Designing an antibody Fv against a bacterial J domain protein

This site poses a problem of mixed chemistry. The target, a J domain-containing protein from Pseudomonadota, presents a mostly helical surface where arginines and acidic residues lie among aromatic and aliphatic groups. A binder has to cover the greasy parts without stranding the charges.

Target: MRDPYEVLGVTPTAADEAIKTAYRKAARLYHPDKNPDPSAAARFRDIQAAYELLADPARRRDYDLLRQRNLIDDPLAEATSLWASYIEKVIS

Starting Fv: VH: QVQLQQSGSEMARPGASVKLPCKASGDSFSAGTFHWVKQRHGHGPEWIGNIYIVLEFVNYAEKFKNKVTLTVDRSSRTVYMHLSRLTSEDSAVYYCTRFSFLRSYMYWGQGTSLTVSS VL: DILMTQTPLSLPVSLGDQASISCRSSQNLLYSDGNNYLEWYLQRPGQSPKLLIYKASNRFSGVPDRFSGSGSGTDFTLKISRVEAEDLGIYYCFQALHDPITFGGGTKLEIK

Backbone model:
């Protein structure tokens, strides 16, 4: 799973209401009933998961701490697997 | 940890209506996608419908469209299933469930046992 | 709607036996993310369904390692390596990839 902030198209400092607004816009755009693109269903599921993580204040706080430590401890670290590991820690 | 609190038992007379609550905790309510499932004694489970809280999408199985209405009270973090014009065929256990797109599985309430009898 | 077909409908066993339950879906459950969105549940008498396996092969937290799930696409299997008394009940497979979510007809695991 990609960085949930990137998935929703918001900055990591976005307010809760901006995250909710971005979620609504993205979910409506990629809703499989209205979007015939075969990839829309995958995007819709990613958008749902991203909001599920960021809409929970405790999960968001824990994710942000791991995200900040990565940028400080290993600024060259890249790849989707890094974000996936942070997400797994937050939901475990 | 997601928890879905349902009433344990409900009794009603034929022709009446009932409102079954499902109170959610443990995750953001606004991000929730909630499903309701009917299970009559001795039968397999049967999907009734779902509701996406923030998106306000509500879907019903055709069999239940004229029987069931799903509503939400955001302030109490509660989803309600309204059943109307009750008959003995509505006697069943009704499960509230929440699908987590993040975890990729369903959480289940303990179920409400509804008995419809004279 | 996606039809979920379980076999057998009844599976009599002795304690300590291996058990195997099959589930077949009418449509492909392999999603574009590489995961099969198929779940296995155990329902003991008078209880709500309890999650055993999700994404076809992942054991849920606290589920003993004698439970294993396998398969991909349309054909899935739940195996119990050594049946214990607490494993008795009705097993359901379940798909949540497509609306409406649908269940298999159930497999009753019972003592011979």
């Amino acid at each position: 799973m990609r960085d949930p902030y990137e998935v929703l198209g918001v900055t990591p400092t976005a307010a809760d209401e901006a995250i909710k607004t971005a979620y609504r816009k993205a979910a409506r755009l990629y809703h499989p009933d209205k979007n015939p693109d075969p990839s829309a269903a995958a995007r819709f599921r990613d958008i749902q998961a991203a909001y599920e993580l960021l809409a929970d204040p405790a999960r968001r706080r824990d994710y942000d701490l791991l995200r900040q430590r990565n940028l400080i401890d290993d600024p060259l670290a890249e790849a989707t697997s890094l974000w996936a590991s942070y997400i797994e820690k937050v939901i475990s | 940890q997601v928890q879905l609190q349902q009433s344990g038992s409900e009794m009603a007379r034929p022709g009446a209506s009932v409102k079954l609550p499902c109170k959610a905790s443990g995750d953001s309510f606004s991000a929730g996608t909630f499903h309701w499932v009917k299970q009559r004694h001795g039968h397999g489970p049967e999907w009734i419908g779902n509701i996406y809280i923030v998106l306000e999408f509500v879907n019903y199985a055709e069999k239940f469209k004229n029987k069931v209405t799903l509503t939400v009270d955001r302030s109490s973090r509660t989803v309600y299933m309204h059943l109307s014009r009750l008959t003995s065929e509505d006697s069943a256990v009704y499960y509230c469930t929440r699908f987590s797109f993040l975890r990729s599985y369903m959480y289940w309430g303990q179920g409400t046992s509804l008995t419809v009898s004279s | 709607d996606i039809l979920m077909t379980q076999t057998p409908l009844s599976l009599p066993v002795s304690l300590g036996d291996q058990a195997s339950i099959s589930c077949r879906s009418s449509q492909n459950l392999l999603y574009s993310d590489g995961n099969n969105y198929l779940e296995w549940y155990l329902q003991r008498p008078g209880q709500s369904p309890k999650l055993l396996i999700y994404k076809a092969s992942n054991r849920f937290s606290g589920v003993p390692d004698r439970f294993s799930g396998s398969g991909s696409g349309t054909d899935f299997t739940l195996k119990i390596s050594r049946v214990e008394a607490e494993d008795l009940g009705i097993y359901y497979c379940f798909q949540a990839l497509h609306d409406p979510i649908t269940f298999g007809g159930g497999t009753k695991l019972e003592i011979k």

All structures and binding outcomes here are computed, not measured. Numbering runs sequentially along each chain, not by an antibody scheme. Binder residues are marked VH or VL, and unmarked residues are the target's. Each mutant is built on and compared with the running best, initially the starting Fv.

1. The first mutant is VH Y52W/F101Y with VL A96T. VH Y52, in CDR-H2, rests against F44 and Q48. VH F101, in CDR-H3, covers R45, Q48 and A49 while its backbone hydrogen-bonds to E52, and VL A96 grazes R45. What these changes do, basically, is boost predicted binding, and they carry forward. All keep their partners, while the VH L55 backbone gains a hydrogen bond to R28 and VH R74 no longer sits near the like-charged K20. The larger aromatics may fit more snugly, but no change can be credited alone.

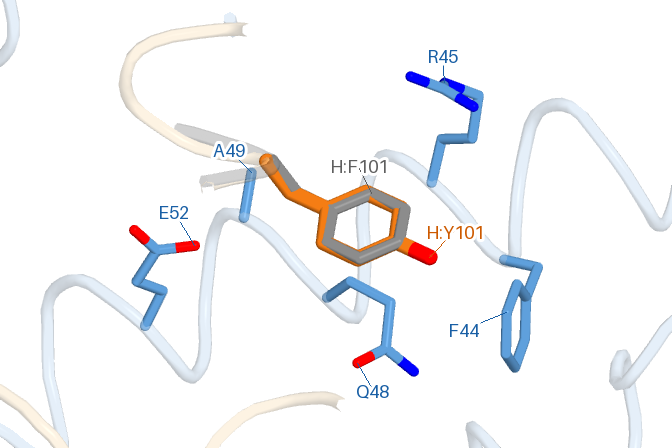
VH F101Y beside F44, R45, Q48, A49 and E52, with the old side chain gray, the new one orange and target residues blue. The close-ups each come from a single predicted structure, whose polar contacts are dashed; the description keeps to bonds found in a majority of the models.

2. In VH V54A/F99Y, the CDR-H2 valine starts against K20, Y23 and R24, and the CDR-H3 phenylalanine only brushes R45. The predicted binding call is a gain, making this the running best. VH A54 keeps Y23 and hydrogen-bonds to R24 through its backbone. VH Y99 lies against R45 and hydrogen-bonds to it, plausibly helping because tyrosine offers arginine both a ring and an oxygen.

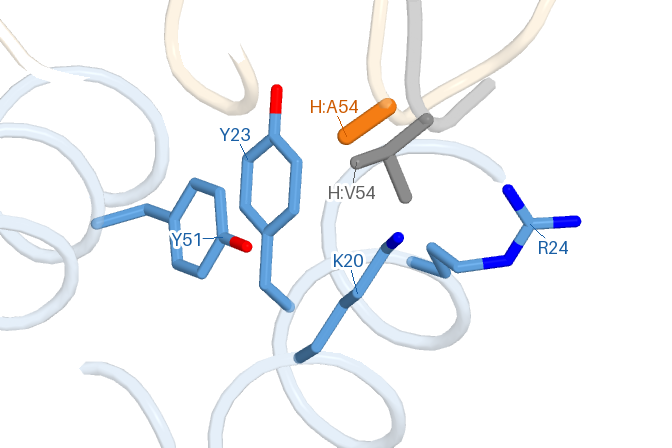
VH V54A with K20, Y23, R24 and Y51.

3. The binder is changed by VH A31M/N59F. The CDR-H1 alanine nestles against Y51 and E52, while the CDR-H2 asparagine has no steady partner. What follows is a large predicted impairment. VH F59 reaches H31 and D33, but VH M31 loses Y51, and VH S28 and VH S30 let go of A55 and Y51. Methionine may be too long here, displacing CDR-H1.

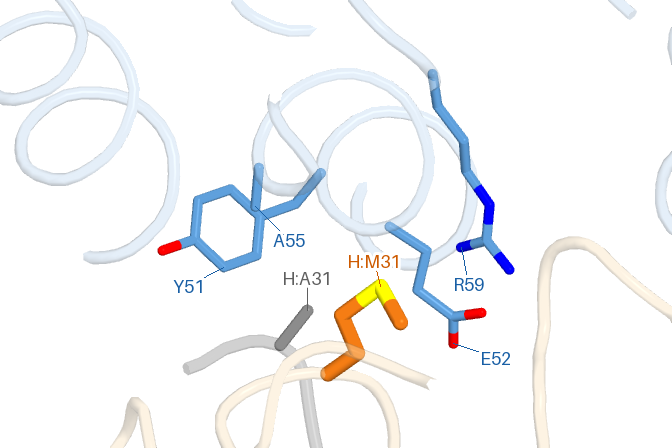
VH A31M with Y51, E52, A55 and R59.

4. Binding is evaluated for VH S30F/F57Q, replacing a serine hydrogen-bonded to Y51 and a ring lying against R28 and H31. The pair hurts predicted binding. VH F30 only skims Y51, and VH S28 loses A55. VH Q57 hydrogen-bonds to H31, which apparently cannot repay the lost ring contacts and serine bond.

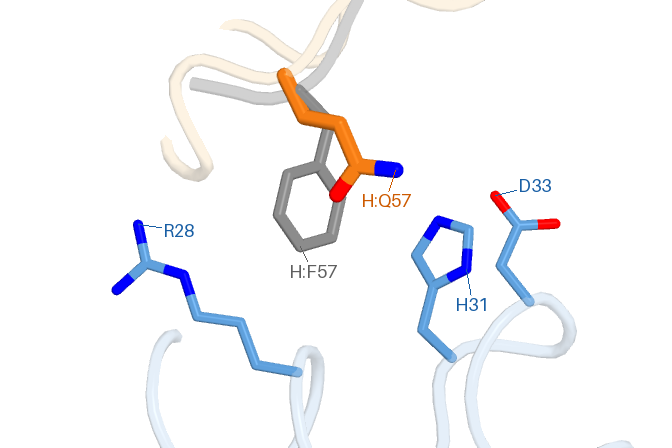
VH F57Q with R28, H31 and D33.

5. Next is VH E56G/R103I. The glutamate grazes R24, and the CDR-H3 arginine hydrogen-bonds to the I91 backbone while sitting near the like-charged R59. The modelled effect is to reduce binding. Neither new residue holds a contact, and VH L102 loses A49 and I91. Removing a repulsion may not be worth loosening its neighbour.

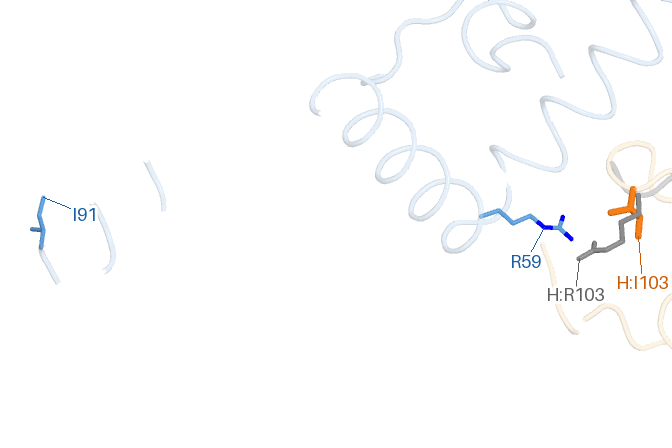
VH R103I with R59 and I91.

6. VH S100T with VL Y37D alters a serine hydrogen-bonded to E52 and a CDR-L1 tyrosine resting against R45. The computed call is a large loss. The complex has no reliable pose, so contacts cannot explain it. Aspartate might seem a natural partner for R45, but it gives up the ring, and threonine's extra methyl could also crowd CDR-H3.

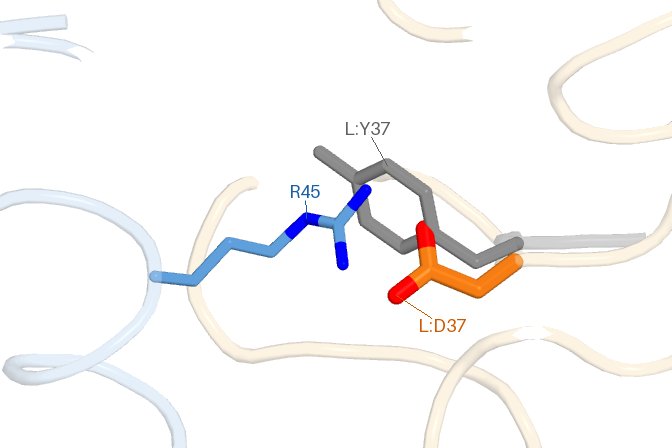
VL Y37D near R45, overlaid on the running best's pose.

7. The binder now takes VH Y101D/L102N with VL Y31V. VH Y101 covers R45, Q48 and A49, and VH L102 sits among A49, E52, L53, R59 and I91. VL Y31 touches A41, A42 and R45, hydrogen-bonding to the alanines' backbones. Severe impairment is predicted, with no dependable placement of the Fv. Small polar groups probably cannot replace the nonpolar surface of CDR-H3, and aspartate near E52 may add repulsion.

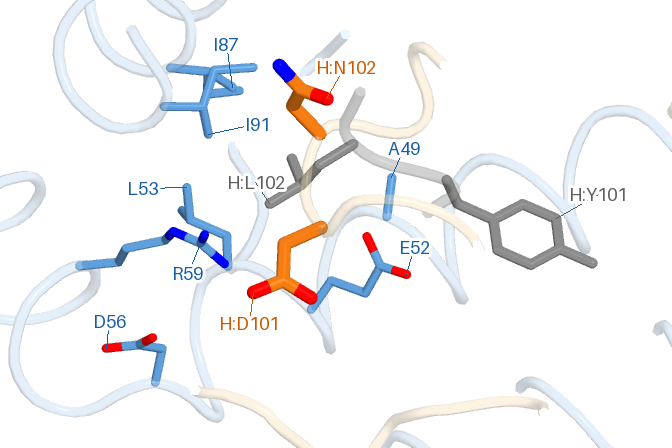
VH Y101D/L102N near A49, E52, L53, R59 and I91, overlaid on the running best's pose.

8. Binding is evaluated for VH Y101G with VL Y31F/Y37D, which alters tyrosines that all touch R45. The combination badly hurts predicted binding, and the pose is uncertain. Stripping rings from around R45 is a likely cause, and glycine may also make CDR-H3 floppier.

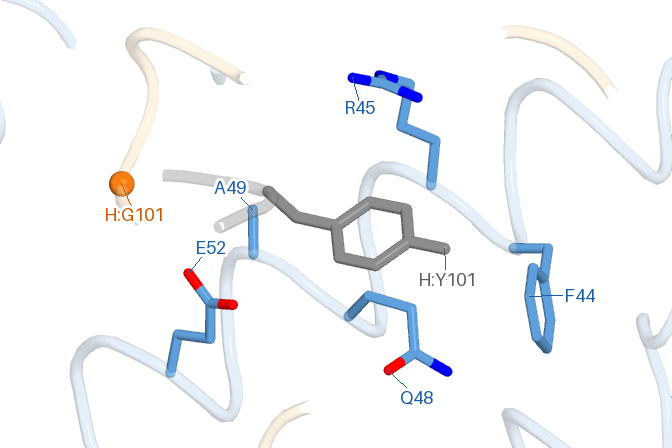
VH Y101G near R45, Q48, A49 and E52, overlaid on the running best's pose.

9. VH Y101F with VL Y31D revisits the tyrosines over R45, Q48 and A49 and over A41, A42 and R45. What this does, basically, is leave predicted binding about as it was, and the running best stands. VH F101 keeps the tyrosine's partners, whereas VL D31 retains only A42. Unless the effects cancel, neither the VH Y101 hydroxyl nor the VL Y31 ring seems essential.

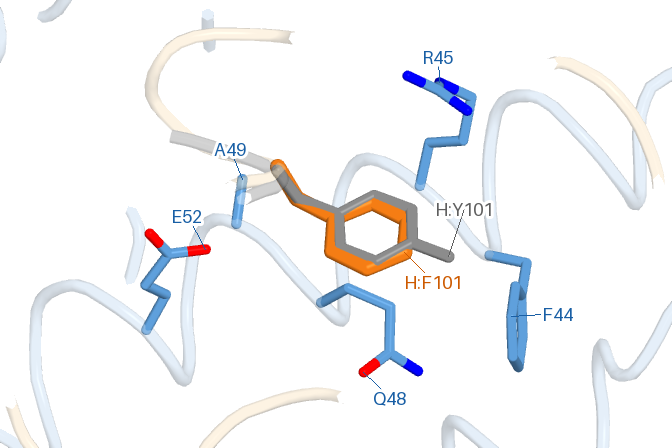
VH Y101F with F44, R45, Q48, A49 and E52.

10. VH F57I/Y99W with VL Y37F replaces the ring against R28 and H31, the tyrosine hydrogen-bonded to R45, and another tyrosine beside R45. The predicted call is a heavy loss. VL F37 stays against R45, but VH I57 and VH W99 scarcely reach H31 and R45, respectively. Both VH residue 99 and the VL T96 backbone lose their hydrogen bonds to R45, suggesting that aromatic bulk alone does not satisfy this arginine.

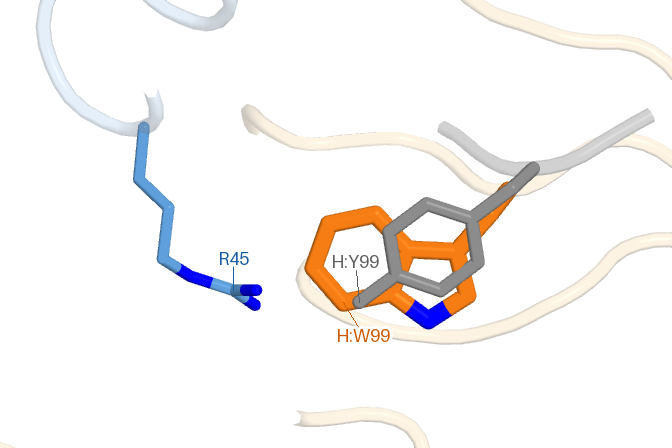
VH Y99W beside R45.

11. The binder is changed by VH G26A/S28T, in CDR-H1, where glycine brushes D56 and serine touches A55. What follows is a modelled impairment. Neither replacement holds a contact. Although VH R98 gains a salt bridge with E52, VH D27 loses its bridge with R59 and VH S30 its bond to Y51. Even added methyl groups seem able to shift this loop.

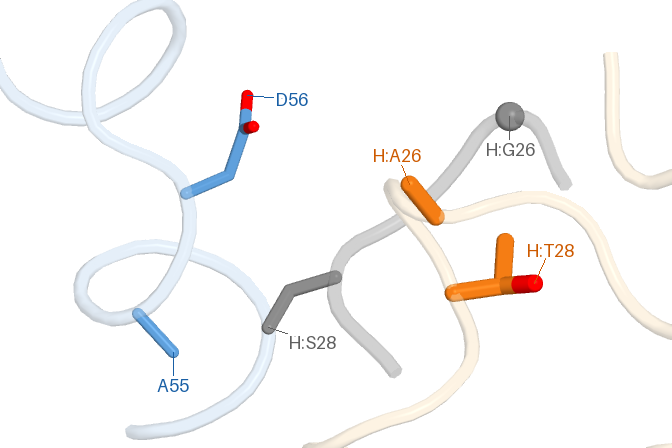
VH G26A/S28T with A55 and D56.

12. Binding is evaluated for VH A54E with VL L97A. The alanine touches Y23 and bonds to R24 through its backbone, while the CDR-L3 leucine grazes R45. The pair helps predicted binding and becomes the running best. VH E54 stretches along K20, Y23, R24 and Y51 and forms a salt bridge with R24. VL A97 makes no steady contact, and VL Y31 loses its hydrogen bonds, so glutamate's match to this basic patch is the likelier source of the gain.

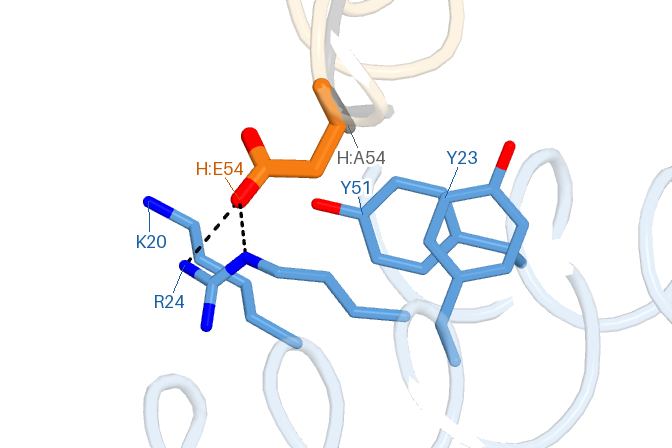
VH A54E with K20, Y23, R24 and Y51.

13. VH E54L/L102N replaces that R24 partner and the leucine lying between L53 and I91. The expected effect is to reduce binding sharply, and no trustworthy pose emerges. Each change plausibly mismatches its surroundings, putting grease beside charges and an amide in a largely nonpolar pocket.

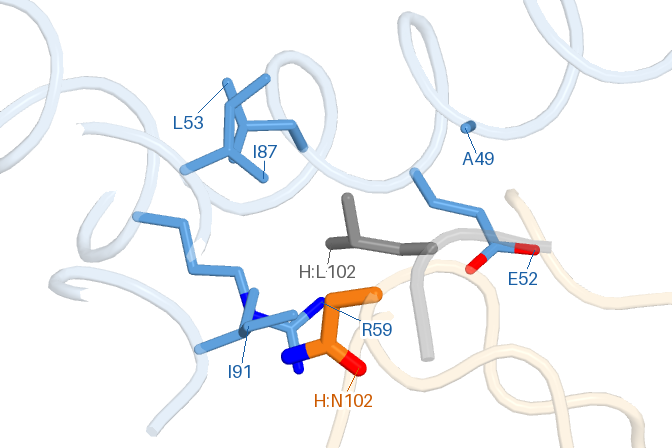
VH L102N near A49, L53, I87 and I91, overlaid on the running best's pose.

14. VH Y101F/L102F alters the tyrosine over R45, Q48 and A49 and the same pocket leucine. The computed call is a large loss. VH F101 keeps its contacts, but VH F102 trades A49, R59 and I91 for W83, Y86 and I87. Since VH Y101F appears tolerated in mutant 9, suspicion falls on the fit of VH F102.

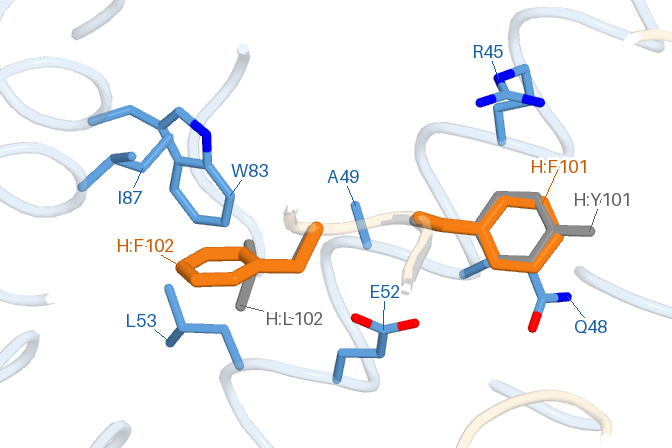
VH Y101F/L102F with R45, Q48, E52, L53, W83 and I87.

15. The same positions, with the same starting contacts, are changed by VH Y101V/L102W. Impairment is predicted, though less than for mutant 14. VH V101 loses A49. VH W102 keeps most of leucine's partners and reaches W83, Y86, I87 and V90, but loses I91. Tryptophan is bigger than phenylalanine, so shape may matter more than size, and extra contacts guarantee nothing.

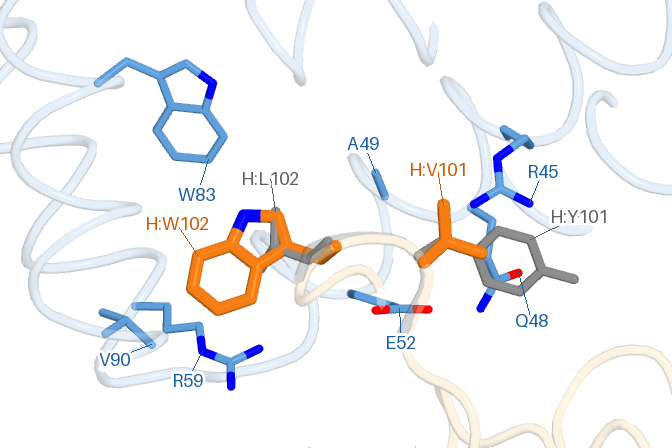
VH Y101V/L102W with R45, Q48, E52, R59, W83 and V90.

The overall best is mutant 12, carrying VH Y52W/V54E/F99Y/F101Y and VL A96T/L97A. It is predicted to bind far better than the start, with a confidently modelled interface.

Final Fv: VH: QVQLQQSGSEMARPGASVKLPCKASGDSFSAGTFHWVKQRHGHGPEWIGNIWIELEFVNYAEKFKNKVTLTVDRSSRTVYMHLSRLTSEDSAVYYCTRYSYLRSYMYWGQGTSLTVSS VL: DILMTQTPLSLPVSLGDQASISCRSSQNLLYSDGNNYLEWYLQRPGQSPKLLIYKASNRFSGVPDRFSGSGSGTDFTLKISRVEAEDLGIYYCFQTAHDPITFGGGTKLEIK

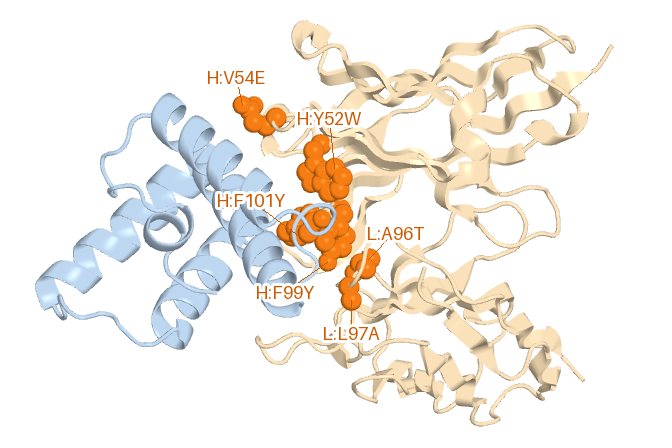
The final complex, with the target pale blue, the binder pale orange and side chains that differ from the start as orange spheres.

What does this target want? Although the changes come in groups, the predictions favor a CDR-H3 with tyrosine at VH 99 bonding to R45, an aromatic ring at VH 101, and leucine at VH 102 against L53 and I91. VH S100 and the loop backbone hold E52, while VL Y37 flanks R45. In CDR-H2 they favor tryptophan at VH 52 against F44, glutamate at VH 54 beside R24, and phenylalanine at VH 57 against H31. CDR-H1 fares best with its small residues intact and VH D27 paired with R59. The predictions argue against adding bulk to CDR-H1, putting an amide or a ring at VH 102, and trading the rings at VH 101 and VL 37 for aspartate merely because an arginine is nearby.